A binder for this site on a 4Fe-4S ferredoxin-type domain-containing protein from unclassified Chloroflexota faces a problem of mixed chemistry. The surface presents isoleucine and phenylalanine side chains among loops and helices that also expose hydroxyls, amides and charges. Covering the nonpolar groups frees them from water, but any polar group buried along with them needs a new hydrogen-bonding partner.

The target sequence is: MERRYVQCDRDKCTGCMICQFICSAAKEGSFNLERSRIHVIQTAPHSVTATACQFCRNHPCIKACPRDALRTDEATHTLKLDKARCAGCGCCIEACPFGAITLDDSTKSVIVCDLCFNQGQPRCIEACPQKALSLYVSRRQQ

The starting design, an 80-residue minibinder, is: HMMSFDELIKILIKRYKKNKKSYKKLKKLYKKYYKLIKKNKKLKKDLKLLSNVIYRQSLYNSAKDIIKVLELFYKTLVQN

A model of the two together, with the target as the first chain:
């Protein structure tokens, strides 16, 4: 399966955070924005975007994990966490250039986007009122 | 001011009154949400946070867009 991730058109995004709300609802059953796997961030003085894990091929988060708790799922090209190995140290969070990984202090682990893989189209894409979010497909030639 | 979900719906009902299709969908959807909130009082607090975001978007987006967002949230909440 080709590498895919949720990308944001900065020209369309208003920073409304509806994507964070729907992601938290879908994954947690609540509207806790801190538990969203997609995050609205300010990238420049007048620019906002929404960022989730891009499932990087160079794997800075995997390389940074001292307990080998992260791996790429070969079938989906998404990031998988072994919760039994993870101690919630945050090394992967610091290594991620996109801020896409969030500490889960309550379970001493981390949370990251899974593309809603078993649920069809990502809910954040479906919910965006500006249609700023889409599924980017990365070809190997990159 | 942090707007409640009931306050949001009242504002949208007044705003969409002349759009019969959107008005009808909104009233039906509110009945569904009302039942859901009765089953889960914790949800009422959560919907307050969402309501303020939706209110801001309703100033820029069409009735159709806002109704679609509310429908998607309802569907997502009942599946959990």
């Amino acid at each position: 399966m080709e590498r895919r991730y949720v990308q944001c058109d900065r020209d369309k995004c208003t920073g409304c955070m509806i994507c964070q709300f729907i992601c938290s609802a879908a994954k947690e059953g609540s509207f806790n924005l801190e538990r969203s796997r997609i995050h609205v961030i300010q990238t420049a003085p007048h620019s906002v975007t929404a960022t989730a894990c891009q499932f990087c091929r160079n794997h800075p988060c995997i390389k940074a994990c001292p307990r080998d708790a992260l791996r790429t799922d070969e079938a989906t090209h998404t990031l998988k966490l072994d919760k039994a190995r993870c101690a919630g140290c945050g090394c992967c969070i610091e290594a991620c250039p996109f801020g896409a990984i969030t500490l889960d202090d309550s379970t001493k682990s981390v949370i990251v986007c899974d593309l809603c893989f078993n649920q069809g189209q990502p809910r954040c894409i479906e919910a965006c009122p500006q249609k700023a979010l889409s599924l980017y497909v990365s070809r190997r030639q990159q | 001011h942090m707007m409640s979900f009931d306050e949001l719906i009242k504002i949208l009902i007044k705003r969409y009154k002349k759009n019969k299709k959107s008005y009808k969908k909104l009233k039906k959807l509110y009945k569904k949400y009302y039942k859901l909130i009765k089953k889960n009082k914790k949800l009422k607090k959560d919907l307050k946070l969402l309501s303020n975001v939706i209110y801001r978007q309703s100033l820029y987006n069409s009735a159709k867009d806002i109704i679609k967002v509310l429908e998607l949230f309802y569907k997502t909440l009942v599946q959990n």

All structures and outcomes here come from computational prediction, and none has been measured in an experiment. In the starting model, the binder's third and fourth helices lie across target I18, F21, I22 and F31, while its polar residues reach target T14, R123 and Q130. Each round makes two replacements in the parent, the best binder so far, and is judged against it.

The first round makes S22Y/N61Y. Binder S22, in helix 2, has no lasting contact with the target, whereas loop residue N61 hydrogen-bonds to target Q130 and the backbone of P129. With these replacements, the binder is expected to bind less tightly. Y22 stays off the target, and Y61 rests against both loop residues but bonds only to Q130. The missing backbone bond may contribute, and the starting design remains the parent.

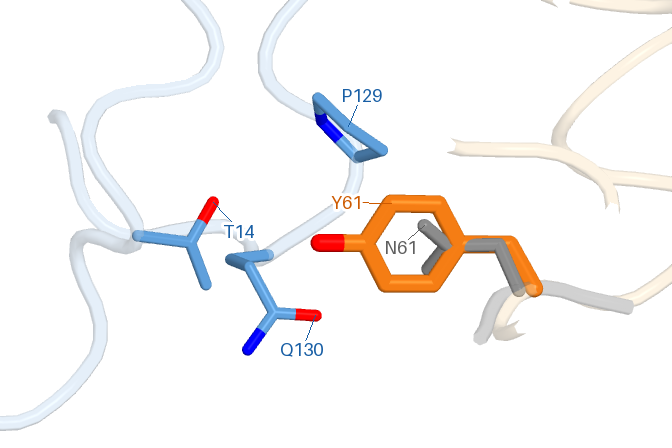
N61Y near target T14, P129 and Q130, with the old side chain gray, the new one orange and target residues blue. The close-ups each come from a single predicted structure, whose polar contacts are dashed; only those that persist from model to model count as bonds in the text.

V53G/N61K changes the same asparagine together with V53, which lies in helix 3 against target C16, I18 and F21. Relative to the parent, the pair sharply lowers predicted affinity. G53 only grazes C16 and I18, and K61 keeps the bond to target P129 but loses that to Q130. Lost packing, the lost bond and the poor helix propensity of glycine could all play a part.

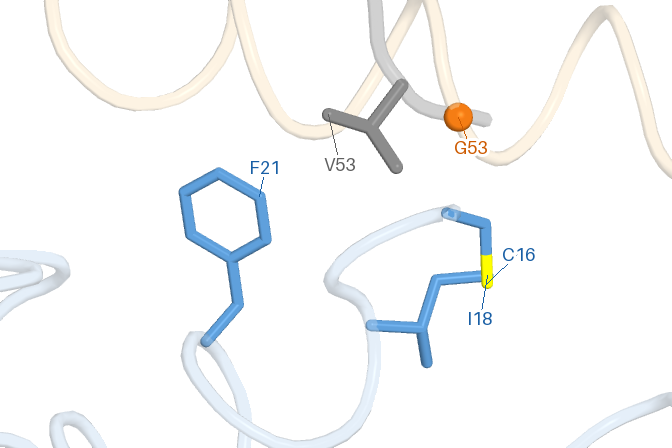
V53G beside target C16, I18 and F21.

L50F/Y60R alters two positions in helix 3, where L50 touches target F21 and F31 and Y60 has no regular partner. The pair is a predicted gain for binding and becomes the parent. F50 meets the same two phenylalanines, plausibly covering them more fully with its ring, and R60 hydrogen-bonds to target T14. Binder N40 and L43 also engage the target loop from G29 to F31, although a few other contacts lapse. Neither replacement can be credited alone.

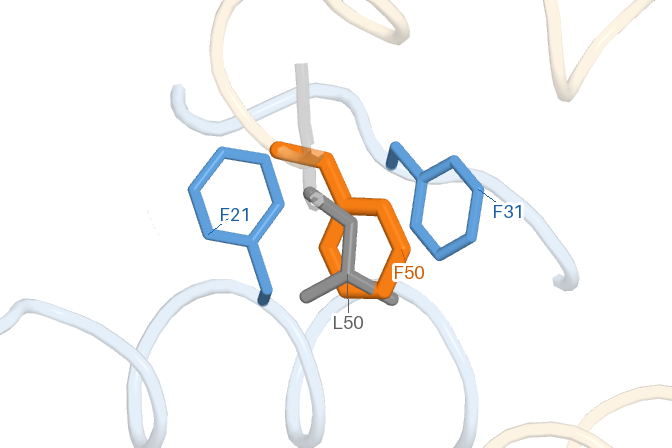
L50F with target F21 and F31.

F50L/Q57F restores leucine opposite target F21 and F31 and replaces Q57, a helix 3 residue now lying against target C16, I18 and P129. The predicted outlook for binding is strongly negative. L50 retains both partners and F57 touches I18 and P129, but several loop contacts disappear. Plausibly, leucine covers the rings less well, while phenylalanine offers nothing to the polar groups near position 57.

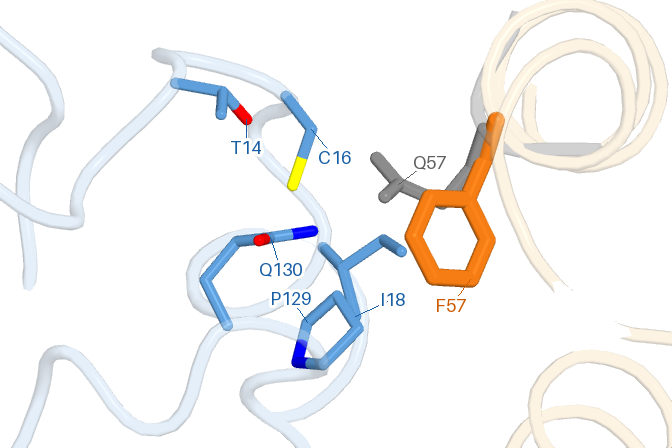
Q57F among target T14, C16, I18, P129 and Q130.

In D46K/L72M, the outgoing loop aspartate bonds to the backbone of target L33, and the helix 4 leucine contacts target E126 and A127. The pair is predicted to make a much looser binder than the parent. M72 keeps the same neighbours, while K46 trades the hydrogen bond for contact with target F31. A lysine side chain cannot accept a bond from a backbone amide, which may be why nearby loop contacts also go.

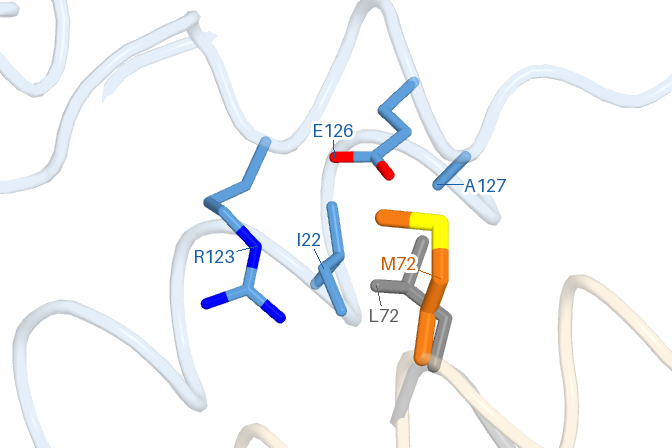
L72M near target I22, R123, E126 and A127.

N40L/T76E replaces a loop asparagine bonded to the backbone of target G29 and a helix 4 threonine that sits against target I22, A25 and A26 while bonding to R123. This change greatly decreases the computed affinity. The variant cannot be placed reliably on the target, so its contacts are unknown, although a charge in the threonine's largely nonpolar niche could be costly.

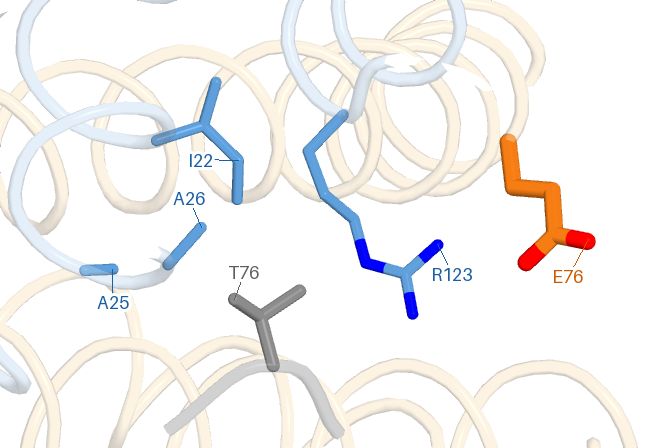
T76E, overlaid on the parent's pose, with target I22, A25, A26 and R123.

L49Y/V53W enlarges two helix 3 residues, L49 touching target F21 and L33, and V53 touching target I18 and F21. With both rings present, the binder is expected to bind far less tightly. Y49 only brushes F21, W53 reaches target C16, M17 and F21, and binder N40, K45 and D46 lose contacts. The combined bulk may shift the helix and its adjoining loop.

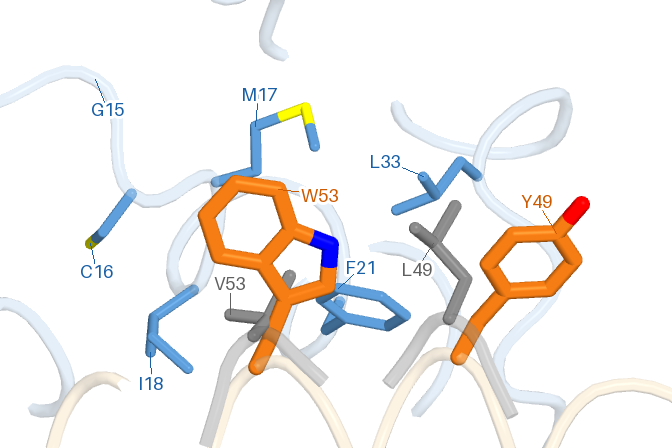
V53W and L49Y near target C16, M17, I18, F21 and L33.

V53A/Q57E shortens the valine over target I18 and F21 and puts a charge where glutamine meets target C16, I18 and P129. With the parent as baseline, the pair raises predicted affinity, and it is carried forward. A53 touches only F21, while binder I54 takes up contact with I18. E57 lies against C16 and P129 and hydrogen-bonds to target T14 and Q130. A carboxylate bridging two target loops is a plausible source of the gain, though its effect is not separated from that of alanine.

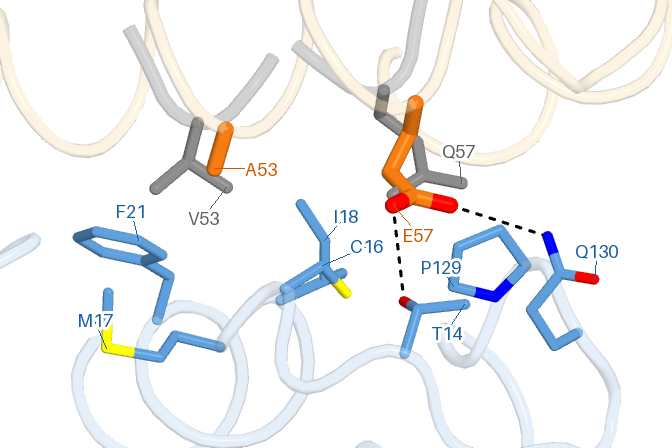
Q57E and V53A with target T14, C16, I18, F21, P129 and Q130.

In this new parent, A53K/F73Y replaces the alanine on target F21 and a helix 4 phenylalanine surrounded by target I18, F21, I22 and F31. The pair is a large predicted loss for binding. K53 contacts target C16 instead of F21, Y73 loses I18, and binder K42 and K45 release their contacts. Both replacements bring polar groups to a hydrophobic surface, where shedding water is probably expensive.

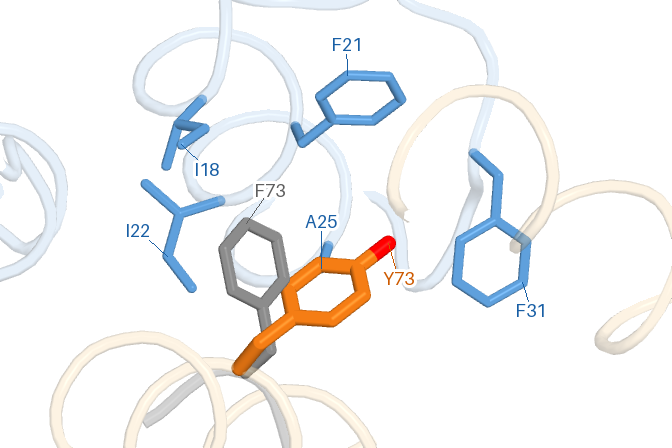
F73Y among target I18, F21, I22, A25 and F31.

K45Q/N80G changes a loop lysine that touches target N32 and the terminal asparagine, which bonds to the backbone of target A25 and A26 and contacts G29. The modelled binding outlook is negative. Q45 still meets N32, whereas G80 gives up the asparagine's contacts and bonds through its backbone to target Q119. The terminal amide may be useful because it caps the end of a target helix.

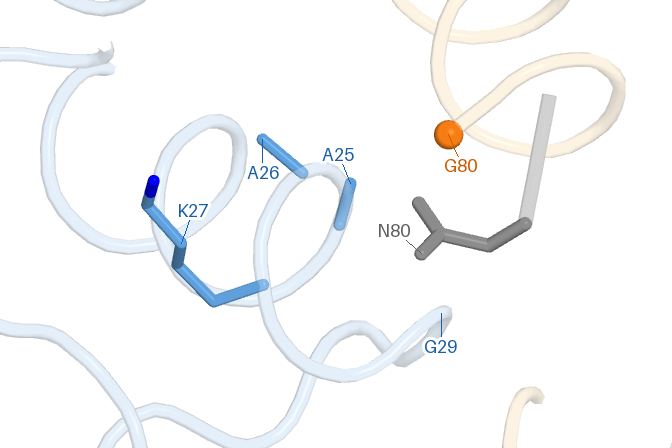
N80G beside target A25, A26, K27 and G29.

F73Y/L77F acts on helix 4, where F73 contacts target I18, F21, I22 and F31, and L77 contacts target A25, G29 and F31. The prediction is a far looser binder. Y73 again loses I18, F77 adds target S30, and binder K42 and L43 both part from S30. The hydroxyl may suit its nonpolar surroundings poorly, and the ring at 77 may compete with the binder's own loop.

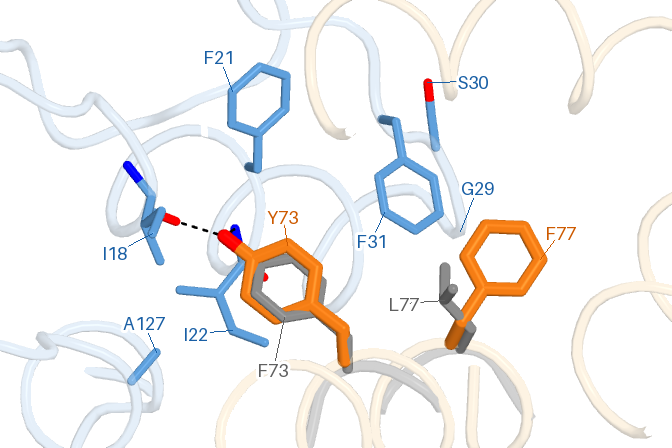
F73Y and L77F with target I18, F21, I22, G29, S30 and F31.

L47I/A53Y replaces two helix 3 residues that touch target F31 and F21, respectively. The change leaves predicted affinity about the same, and the parent is retained. I47 keeps F31, and Y53 spreads over target C16, M17 and F21, while binder K45 and D46 lose contacts. New packing may offset those losses, and a large side chain evidently can be accommodated at 53 in this combination.

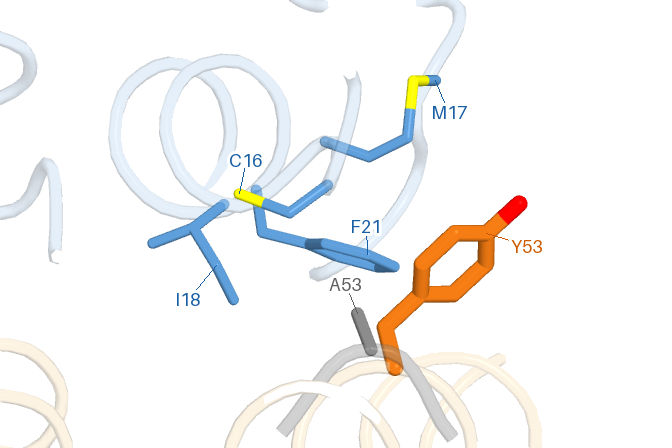
A53Y near target C16, M17, I18 and F21.

D46E/L72I lengthens the aspartate that contacts target N32 and bonds to the L33 backbone, and reshapes the leucine on target E126 and A127. The resulting binder is expected to bind much less tightly. I72 keeps both partners, but E46 bonds instead to target S30 and the F31 backbone, and binder K42 and L43 lose their hold on S30. Side-chain reach may therefore matter at 46 even with the charge preserved, although isoleucine could share the cost.

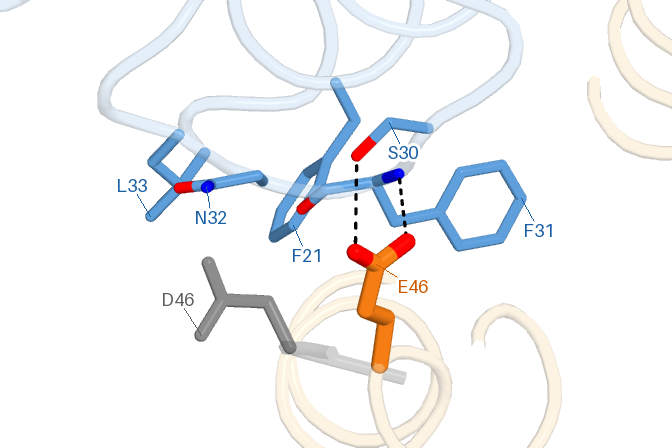
D46E beside target S30, F31, N32 and L33.

D46V/A53F puts nonpolar residues in place of the aspartate at target N32 and L33 and the alanine at target F21. Against the parent, it lowers computed affinity steeply. No dependable bound arrangement emerges, so contacts cannot explain the result, though valine has no side-chain group able to replace the aspartate's hydrogen bond.

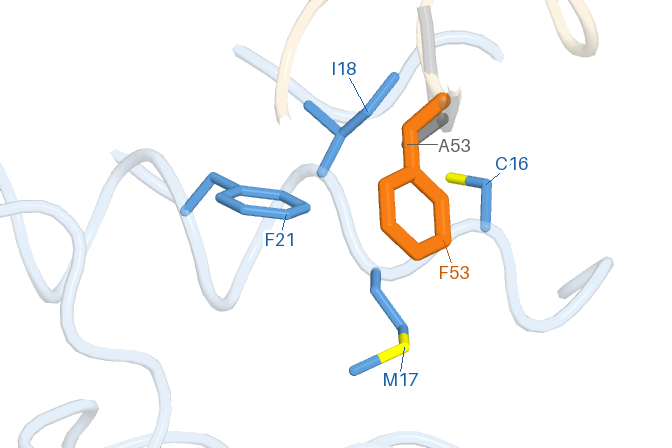
A53F with target C16, M17, I18 and F21.

L43Y/L77F exchanges two leucines for rings, loop residue L43 lying on target S30 and F31, and L77 on target A25, G29 and F31. The pair is a predicted loss for binding. Both rings keep these partners and F77 adds S30, but binder K42 and K45 disengage. Crowding around the target loop is a reasonable inference.

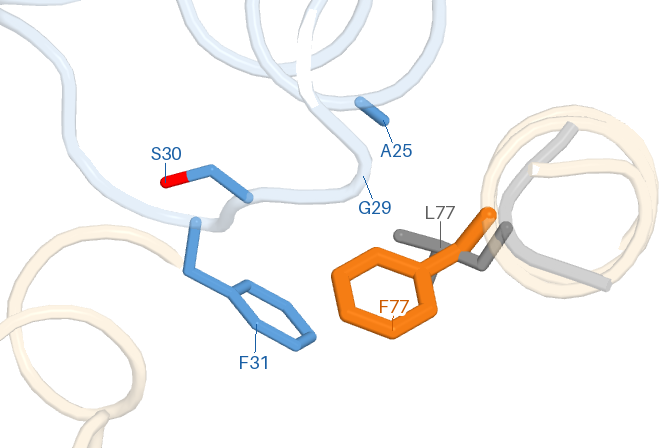
L77F beside target A25, G29, S30 and F31.

A53L/L77R changes the alanine on target F21 and the leucine on target A25, G29 and F31. Here the computed outlook for binding is decidedly poor, far below the parent's. The model gives no trustworthy placement from which to read contacts. On general grounds, a long charged side chain may fit badly where leucine covers nonpolar surface.

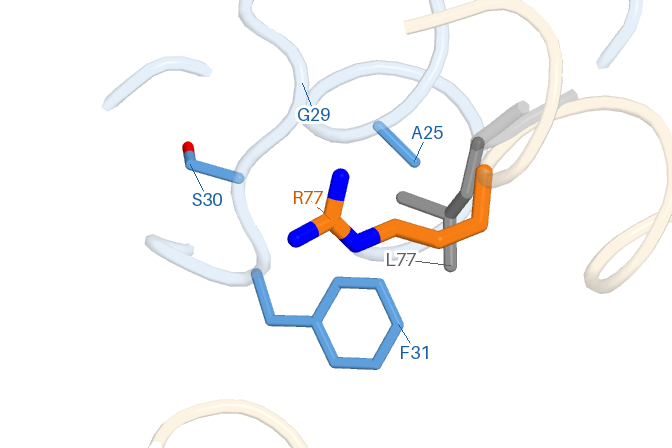
L77R near target A25, G29, S30 and F31.

K45F/L77A replaces the lysine at target N32 and trims that same leucine. It is predicted to make the binder much looser than the parent. F45 finds no stable partner, A77 reaches only target F31, and binder K42 and L43 lose contacts. Alanine is probably too short to span the surface from target A25 to F31.

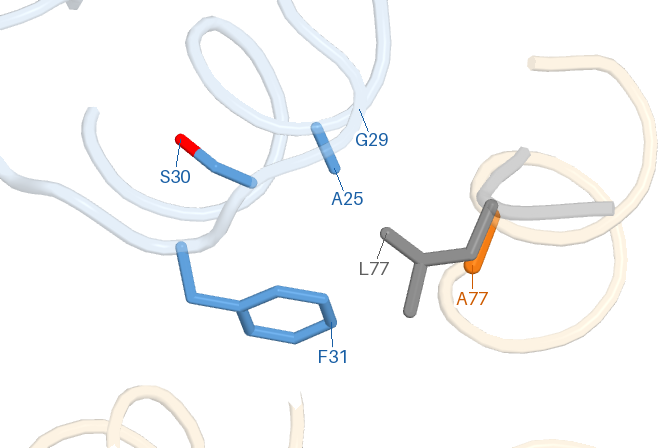
L77A with target A25, G29, S30 and F31.

L47F/L77I alters two leucines that share target F31, the second also touching A25 and G29. This change markedly decreases predicted affinity. Both new residues still contact F31, but I77 loses G29, binder L43 loses F31, and binder K42 detaches. Since both positions stay hydrophobic, shape is the likelier cause.

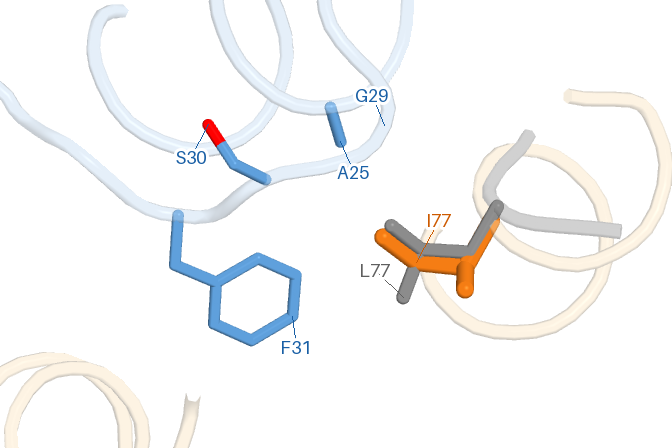
L77I beside target A25, G29, S30 and F31.

F50R/F73Y replaces both binder phenylalanines that meet target F21 and F31, with F73 also touching I18 and I22. With this pair, the binder is expected to bind far less tightly. Its position on the target is too uncertain to assign contacts, but burying a charge and a hydroxyl in this aromatic cluster would plausibly be unfavorable.

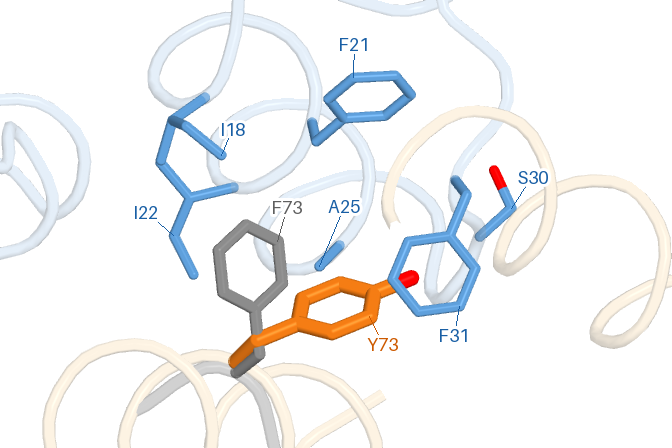
F73Y, overlaid on the parent's pose, with target I18, F21, I22 and F31.

The best design overall carries L50F/V53A/Q57E/Y60R, from the third and eighth rounds, and is predicted with a confident interface to bind far better than the start. Its sequence is: HMMSFDELIKILIKRYKKNKKSYKKLKKLYKKYYKLIKKNKKLKKDLKLFSNAIYRESLRNSAKDIIKVLELFYKTLVQN

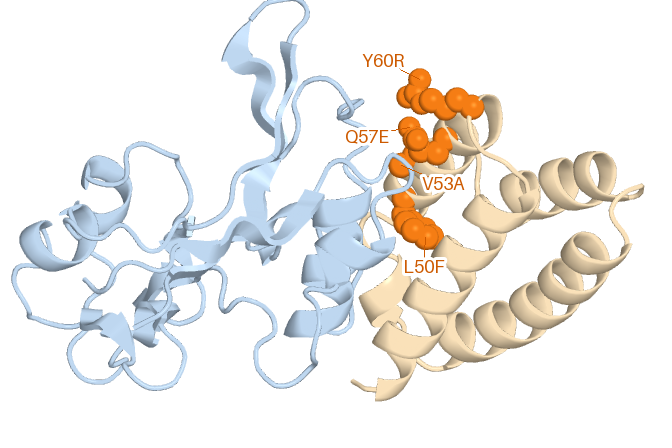
The final complex, with the target pale blue, the binder pale orange and side chains that differ from the start as orange spheres.

The predictions favor a binder with a hydrophobic centre over target I18, F21, I22 and F31, built from phenylalanines at 50 and 73 and supported by L43, L47, L49, I54 and L77. Because replacements come in pairs, each positional preference is an inference. Every pair containing F73Y fares much worse, and every pair that replaces L77, whether with a ring, a charge, a shorter chain or an isomer, also falls behind. Position 53 is less clear-cut: alanine belongs to the best design and tyrosine is tolerated alongside L47I, while the other residues tried there appear only in losing pairs.

Around this centre, the predictions favor polar side chains of the right reach. Binder E57 bridges target T14 and Q130, flanked by R60 and N61, while binder T76 and Q79 bond to target R123, and the short side chains of D46 and N80 hold the target backbone. The changes to avoid are adding polar groups to the aromatic cluster, replacing those backbone partners, and altering the packing around target G29 to L33, where weaker predicted binding often accompanies lost contacts from binder residues 42 to 46.